# Side-chain swaps in a minibinder against an ArsR family regulator

The target was an ArsR family transcriptional regulator from Bacillota, or possibly one domain of it. Its binding site lay mostly on helices, with contributions from strands and loops, and mixed polar, charged and nonpolar side chains.

Target sequence: MDSNLEFQENIAPELYAKFFHGLSNPTRFKIVQSLLEKEMNVTELMDELGLKQAQVSNQLACLKWCGYVSTRQEGKFIYYQIKDERVREILNLATQLVNDNAHHISQCIRM

Starting minibinder, 69 residues: STRDKLLAMFETFKAELAAAAKKSPEAAQQAIDNFADEVDDEFPKLSEENLQLVMEMLEYGPQVHFAAQ

Predicted structure:
């Protein structure tokens, strides 16, 4: 009886792959790190990360669809924020695993 | 006008995305990335209103892809 594996029974593996793909791009990862500190609009992210406006907007669209960020409007500006604090918990756990396996990860030629 | 150019670029993008989506998810993503690059190349500094329009265009593109499937 395999009912004790909550994440397997109701969710296709392809959906998990799409979710984690949201963080598999270094630029998207940097954006998430910035947004964990405070909410930001596109111009603020451009300035902090040295990125172009549509480049930032494109990555934010992907993060929004993947469920990492949400928006609020303040006047003419749209601010992005981390949608759920569990994103921070995921990053903390990922950091621990990366630290434990850093040598092997750095040598992976599969990317 | 900048808005008129953006709208024309968006019409081309929608056609390219629809064709790319029939090939693969990877091709669809490349079409989206290409559109973002084209906007940055053509308009290195957009007004806040036009930047918001570009953000909507980038969000709409993926939704057209999903709706077509």
């Amino acid at each position: 009886m395999d009912s004790n594996l909550e994440f397997q029974e109701n969710i296709a593996p392809e959906l998990y792959a799409k979710f984690f793909h949201g963080l598999s791009n270094p630029t998207r990862f940097k954006i998430v790190q910035s947004l964990l500190e405070k909410e930001m609009n596109v111009t603020e992210l451009m300035d902090e990360l040295g990125l172009k406006q549509a480049q930032v907007s494109n990555q934010l669209a992907c993060l929004k669809w993947c469920g990492y960020v949400s928006t609020r409007q303040e006047g003419k500006f749209i601010y992005y924020q981390i949608k759920d604090e569990r994103v921070r918990e995921i990053l903390n756990l990922a950091t621990q695993l990366v630290n434990d396996n850093a040598h092997h990860i750095s040598q992976c030629i599969r990317m | 006008s900048t808005r008129d150019k953006l709208l024309a670029m968006f019409e081309t993008f929608k056609a390219e995305l629809a064709a790319a989506a029939k090939k693969s998810p990877e091709a669809a993503q490349q079409a989206i990335d290409n559109f973002a690059d084209e906007v940055d190349d053509e308009f290195p500094k957009l007004s806040e209103e036009n930047l918001q329009l570009v953000m909507e265009m980038l969000e709409y593109g993926p939704q057209v892809h999903f709706a077509a499937q």

All structures and outcomes here were computed, with no affinity measurements behind them.

The binder initially met the target through helices 2 and 3 and the loop between them. On helix 2, Asp33 and Asp40 made hydrogen bonds, while Ala36 and Val39 rested against target Ala54. The loop backbone bonded to target Gln53. Helix 3 supplied packing from residues including Leu51, Met55 and Leu58, plus a salt bridge from Glu59 to target Lys64. Each trial was built on, and compared with, the best design up to that point, called the current lead.

## Trial 1: L51Q, L58F and Q69S

Together, L51Q, L58F and Q69S had a strongly negative predicted effect, and the starting design stayed. Binder Leu51 had lain against target Val42 and Gln53, and Leu58 against target Ser57 and Asn58, while the terminal Gln69 had no lasting contact. The variant could not be placed reliably on the target. Added polarity at 51 or bulk at 58 may have disturbed packing, but neither was isolated.

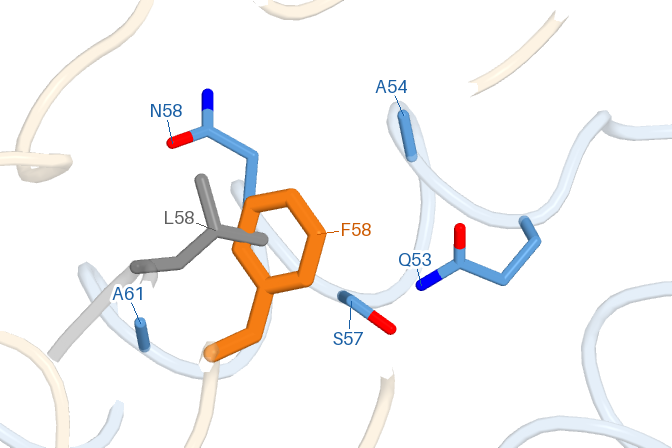
The L58F swap, with the old side chain in gray, the new one in orange, and target Gln53, Ala54, Ser57, Asn58 and Ala61 in blue. Each close-up shows one of several predicted models, with close polar atoms joined by dashes; a bond that most other predictions lack is treated as absent in the text.

## Trial 2: P62Q

With P62Q, predicted affinity rose, and the variant became the current lead. Proline in binder helix 3 had made no consistent contact, whereas glutamine settled against target Ala61, Cys62 and Trp65. Binder Met55 also gained target Ser57, and binder Phe66 gained target Trp65. Proline lacks the backbone NH used in helical hydrogen bonding, so the swap may have regularized the helix as well as extending its reach.

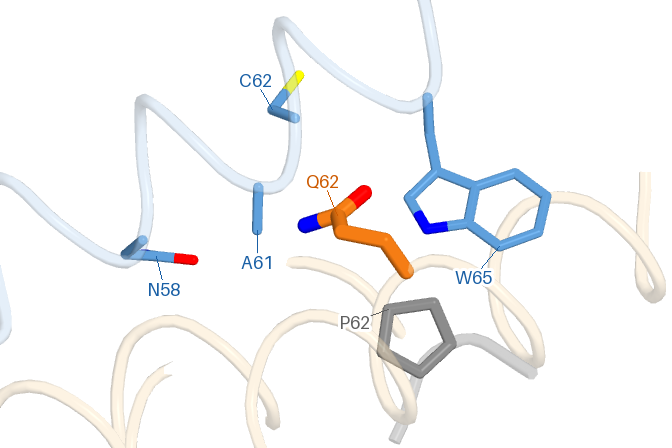
P62Q beside target Asn58, Ala61, Cys62 and Trp65.

## Trial 3: D40S, L46H and M55E

The combination of D40S, L46H and M55E was predicted to destabilize the complex greatly and was dropped. Binder Asp40 had hydrogen-bonded to the backbone of target Ala54 and Gln55, Leu46 had held target Gln53, and Met55 had covered target Ser57, Leu60, Ala61 and Tyr80. No dependable binding arrangement emerged afterward. Serine may have been too short for those bonds, and glutamate costly to bury, but their effects could not be separated.

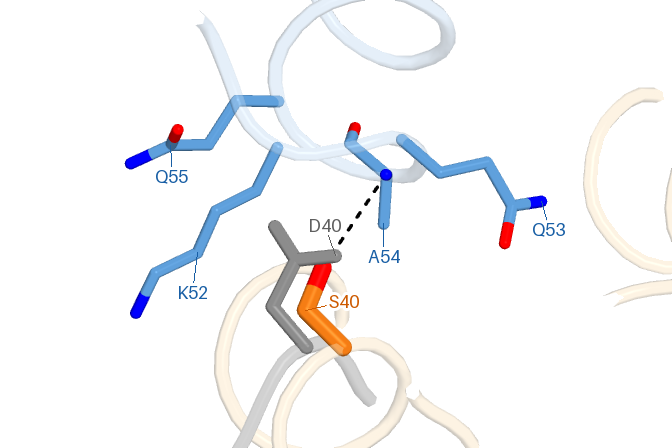
D40S with target Lys52, Gln53, Ala54 and Gln55.

## Trial 4: Q29R

Q29R left predicted affinity about the same and was not kept. Gln29, on binder helix 2, had only grazed target His21 and Asn58. Arginine formed a hydrogen bond to that asparagine, and binder Glu48 gained contact with target Lys76. A new hydrogen bond often just replaces one made with water, which may explain the lack of benefit.

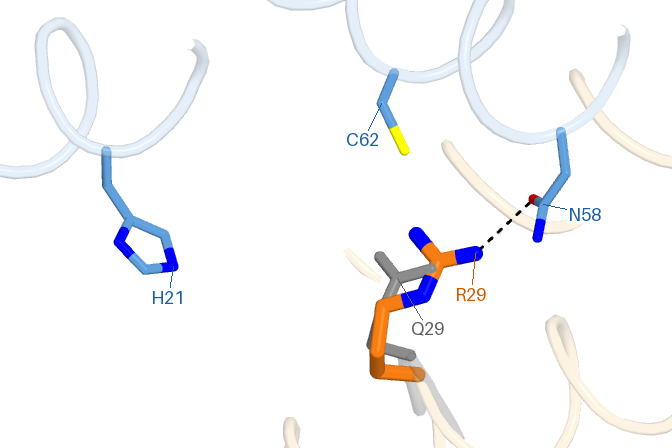
Q29R near target His21, Asn58 and Cys62.

## Trial 5: Q29E

At the same position, Q29E was expected to help, and it entered the current lead. Glutamate turned the faint contact with target His21 into a hydrogen bond. Binder Gln62 also gained a hydrogen bond to target Asn58, and binder Phe66 reached target Cys62. A carboxylate is a strong acceptor, so it plausibly suited the histidine better than neutral glutamine or positively charged arginine did.

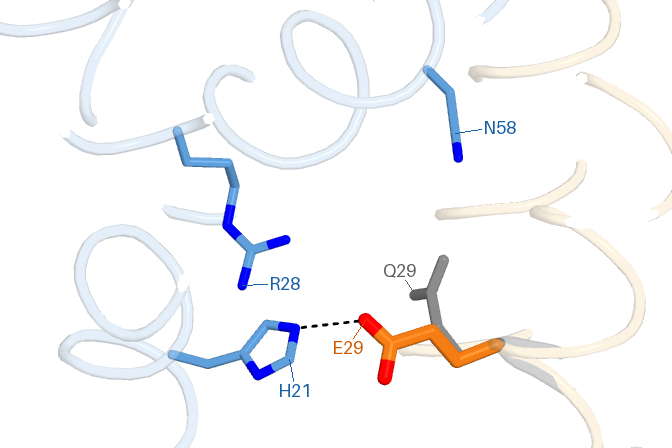
Q29E near target His21, Arg28 and Asn58.

## Trial 6: L58H

Predicted affinity fell with L58H, so leucine stayed. Histidine preserved the packing of helix 3 against target Ser57 and Asn58 and added a hydrogen bond to the serine. However, binder Glu59, Gln62 and Phe66 lost hydrogen bonds to target Trp65, Asn58 and Lys18, respectively. Accommodating a rigid ring may have shifted the rest of the helix, costing more than the local bond returned.

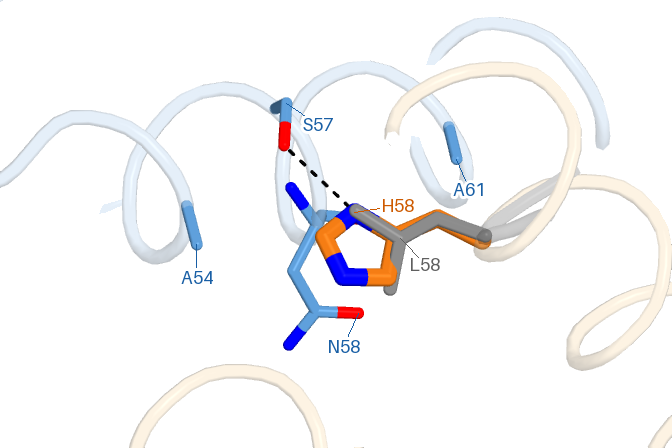
L58H with target Ala54, Ser57, Asn58 and Ala61.

## Trial 7: A36E

A36E was expected to hurt binding badly and was discarded. The alanine on binder helix 2 had sat against target Ala54. Glutamate kept that contact, reached target Gln55 and bonded to target Asn58. Meanwhile, binder Asp33 lost its own bond to that asparagine, Glu29 lost its bond to target His21, and Phe66 left target Cys62. The larger, charged side chain probably crowded a close approach and competed with Asp33.

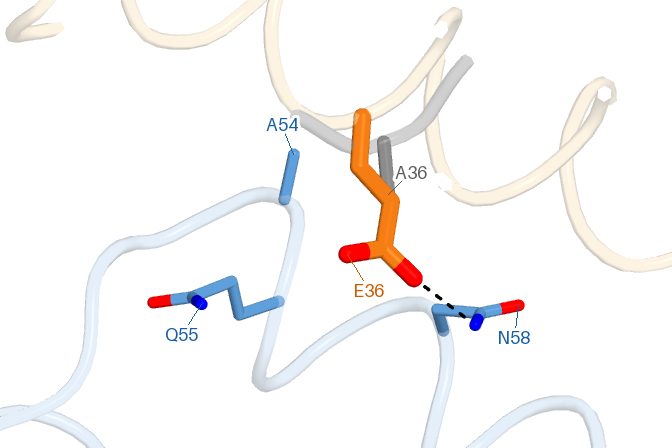
A36E beside target Ala54, Gln55 and Asn58.

## Trial 8: A8R, A15K and H65F

The predicted effect of A8R, A15K and H65F was positive, and all three were carried forward. Positions 8 and 15, on binder helix 1, had no persistent target contact before or after. On helix 3, His65 had merely brushed target His21, whereas phenylalanine packed against it. Better ring packing was a plausible cause, although the helix 1 swaps could have contributed through overall charge or the binder's fold.

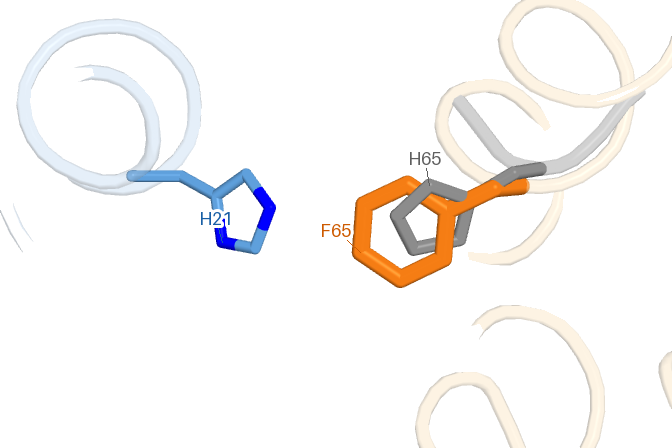
H65F next to target His21.

## Trial 9: V39W

V39W sent predicted affinity sharply down, leaving the current lead unchanged. Valine on binder helix 2 had touched target Ala54, and the tryptophan variant yielded no trustworthy model of the complex. Packing against an alanine tends to bring backbones close, so there was probably too little room for an indole ring.

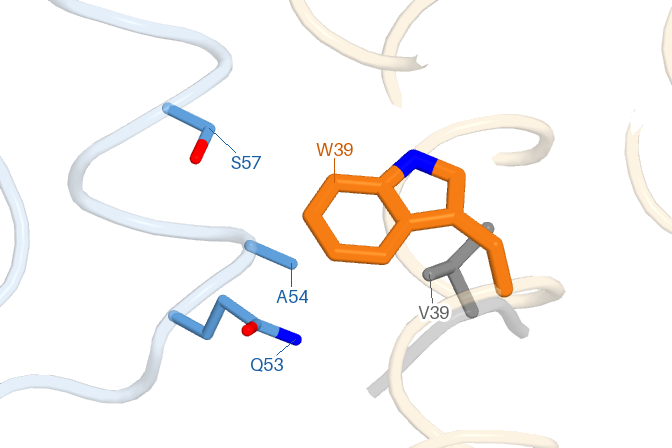
V39W with target Gln53, Ala54 and Ser57.

## Trial 10: L58Y

L58Y was predicted to destabilize the complex severely and was rejected. Like leucine, tyrosine lay against target Ser57 and Asn58. Yet binder Ala36 and Val39 came away from target Ala54, and binder Phe43 lost its backbone bond to target Gln53. The ring may have wedged helix 2 off the surface. A poor fit for rings here would also agree with the histidine result and, less directly, the phenylalanine in trial 1.

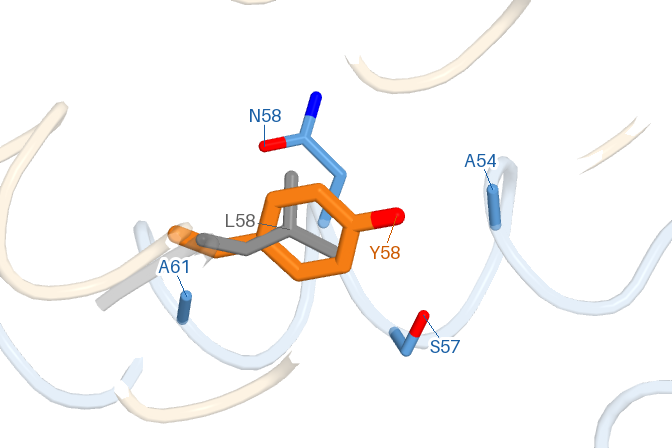
L58Y among target Ala54, Ser57, Asn58 and Ala61.

## Trial 11: L51F

The predicted effect of L51F was roughly neutral, and leucine was retained. Phenylalanine on helix 3 kept target Val42 and Gln53 and added Ser57. Binder Asp41 and Glu48 gained salt bridges to target Lys52 and Lys76, respectively, but binder Phe43, Pro44 and Leu46 lost their backbone bonds to target Gln53. The gains and losses appeared to cancel.

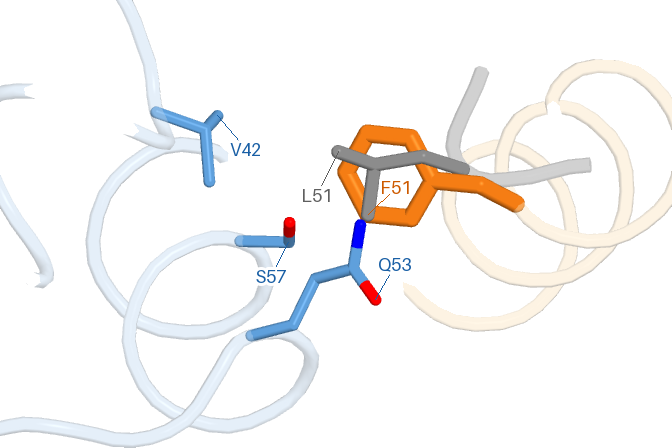
L51F with target Val42, Gln53 and Ser57.

## Trial 12: L46Q

L46Q made no appreciable difference to predicted affinity and was not adopted. In the binder loop, glutamine kept both the packing and the backbone hydrogen bond with target Gln53, although binder Phe43 and Pro44 lost their bonds to it. A backbone interaction needs no particular side chain, which may account for this tolerance.

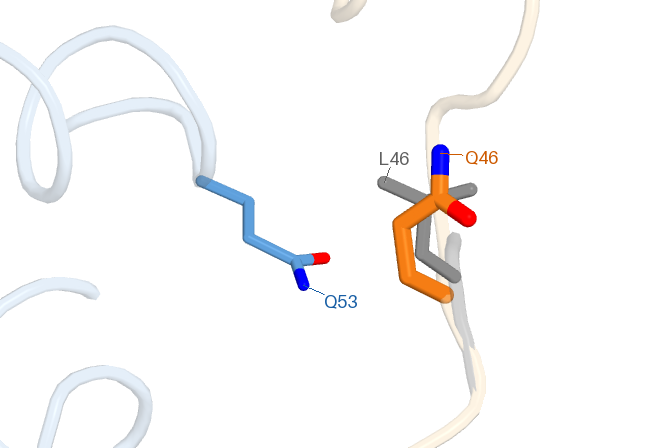
L46Q beside target Gln53.

## Trial 13: M55I

M55I was predicted to stabilize the complex and joined the current lead. Methionine on helix 3 had packed against target Ser57, Leu60 and Tyr80, while isoleucine only skimmed target Val42, Ser57, Ile78 and Tyr80. Binder Ala36 also lost contact with target Asn58, and binder Phe43 and Pro44 lost backbone bonds to target Gln53. These contacts did not explain the gain. One possibility is that isoleucine had less flexibility to give up on binding.

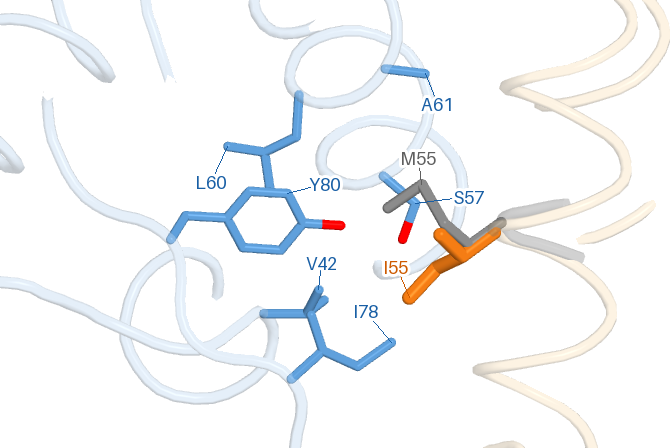
M55I with target Val42, Ser57, Leu60, Ala61, Ile78 and Tyr80.

## Trial 14: E48K

The charge reversal E48K was expected to hurt, so glutamate remained. Both side chains, on binder helix 3, rested against target Phe77. Binder Phe43 even regained its bond to target Gln53, and Ile55 packed against target Ile78, so the contacts offered no clear cause. Repulsion between the new lysine and nearby target Lys76 was a reasonable inference.

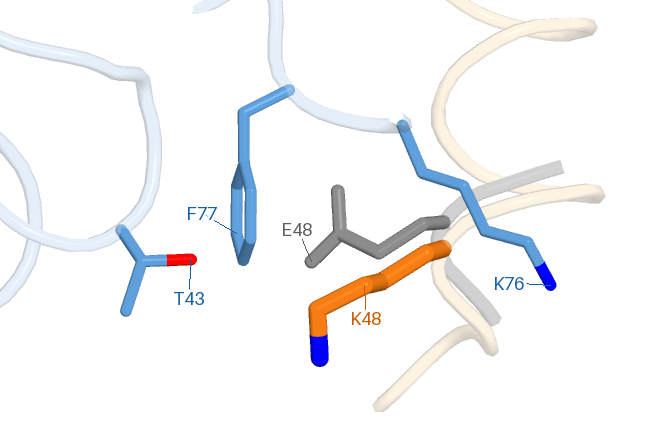
E48K near target Thr43, Lys76 and Phe77.

## Trial 15: F43W, L51I and F66H

When F43W, L51I and F66H were combined, predicted affinity fell steeply, and none was kept. Tryptophan in the binder loop turned a slight contact with target Gln53 into packing against it and Ala54, but Ile51 lost leucine's hold on target Val42 and Gln53. Binder Phe66 had spanned target Lys18, His21, Cys62, Trp65 and Cys66, of which histidine retained only Trp65. New polar contacts from helix 2 to target Arg28 and Gln55 did not compensate. Lost packing at 51 and 66 probably mattered, though no swap could be blamed alone.

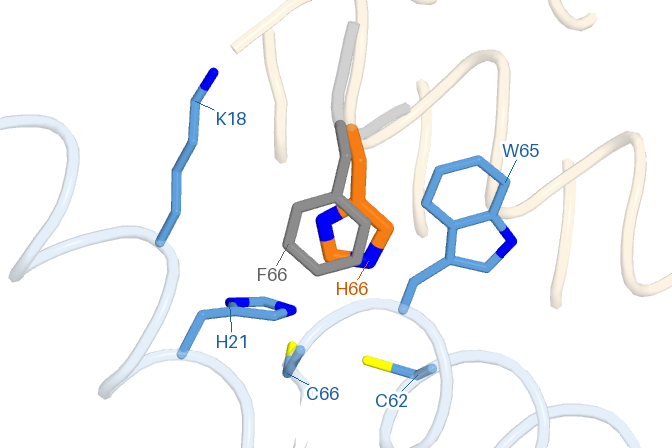
F66H among target Lys18, His21, Cys62, Trp65 and Cys66.

## Trial 16: V54I

Predicted affinity held about steady with V54I, and the current lead stood. Valine and isoleucine on binder helix 3 each made only glancing contact with target Ala54, so the extra carbon apparently found little to pack against.

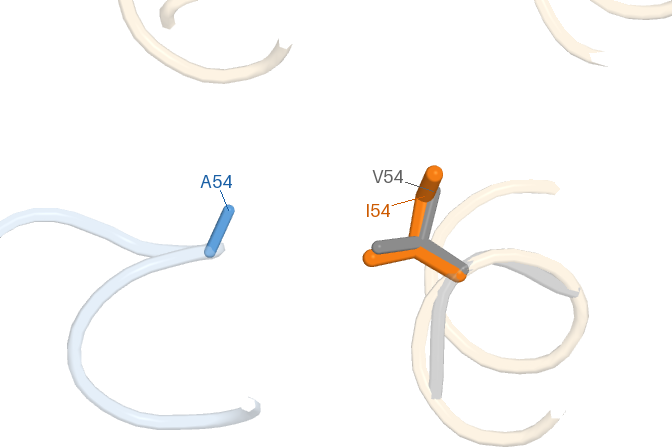
V54I in the binder next to target Ala54.

## The resulting design and the target's preferences

The best design was the one from trial 13, carrying A8R, A15K, Q29E, M55I, P62Q and H65F. Its predicted binding was far better than that of the start, and its interface was modelled with confidence.

Final sequence: STRDKLLRMFETFKKELAAAAKKSPEAAEQAIDNFADEVDDEFPKLSEENLQLVIEMLEYGQQVFFAAQ

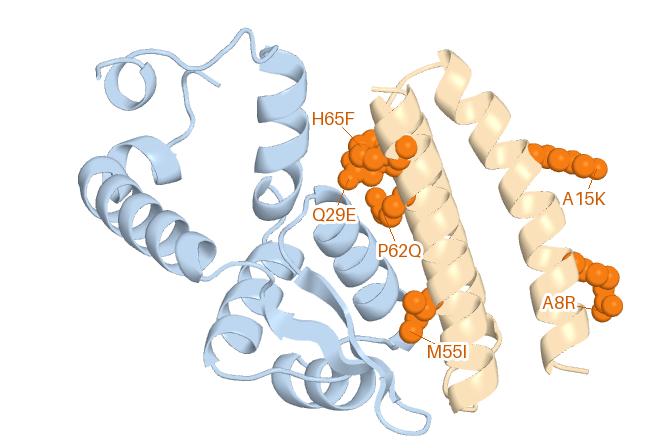
The whole final complex, with the target in pale blue, the binder in pale orange, and side chains that differ from the start as orange spheres.

On binder helix 2, the predictions favored acidic hydrogen-bond acceptors around a compact nonpolar patch. Glu29 paired with target His21, Asp33 with target Asn58, and Asp40 with the target backbone from Gln53 to Gln55. Small side chains at binder positions 36 and 39 suited the close approach to target Ala54. In the loop, position 46 held target Gln53 with either leucine or glutamine.

On binder helix 3, they favored leucine or phenylalanine at 51, isoleucine over methionine at 55, leucine at 58, and glutamine over proline at 62. Glutamate was preferred to lysine at 48, and the untested Gln52 and Glu59 bonded to target Lys76 and Lys64, respectively. Binder Phe65 and Phe66 supplied aromatic packing around target His21, with Phe66 extending to target Trp65, although both positions were varied only alongside others.

The predictions argued against glutamate at binder position 36, a bulky side chain at 39, positive charge at 48 and rings at 58. They also favored preserving the interface as a whole, since a new local bond could come at the expense of several contacts elsewhere.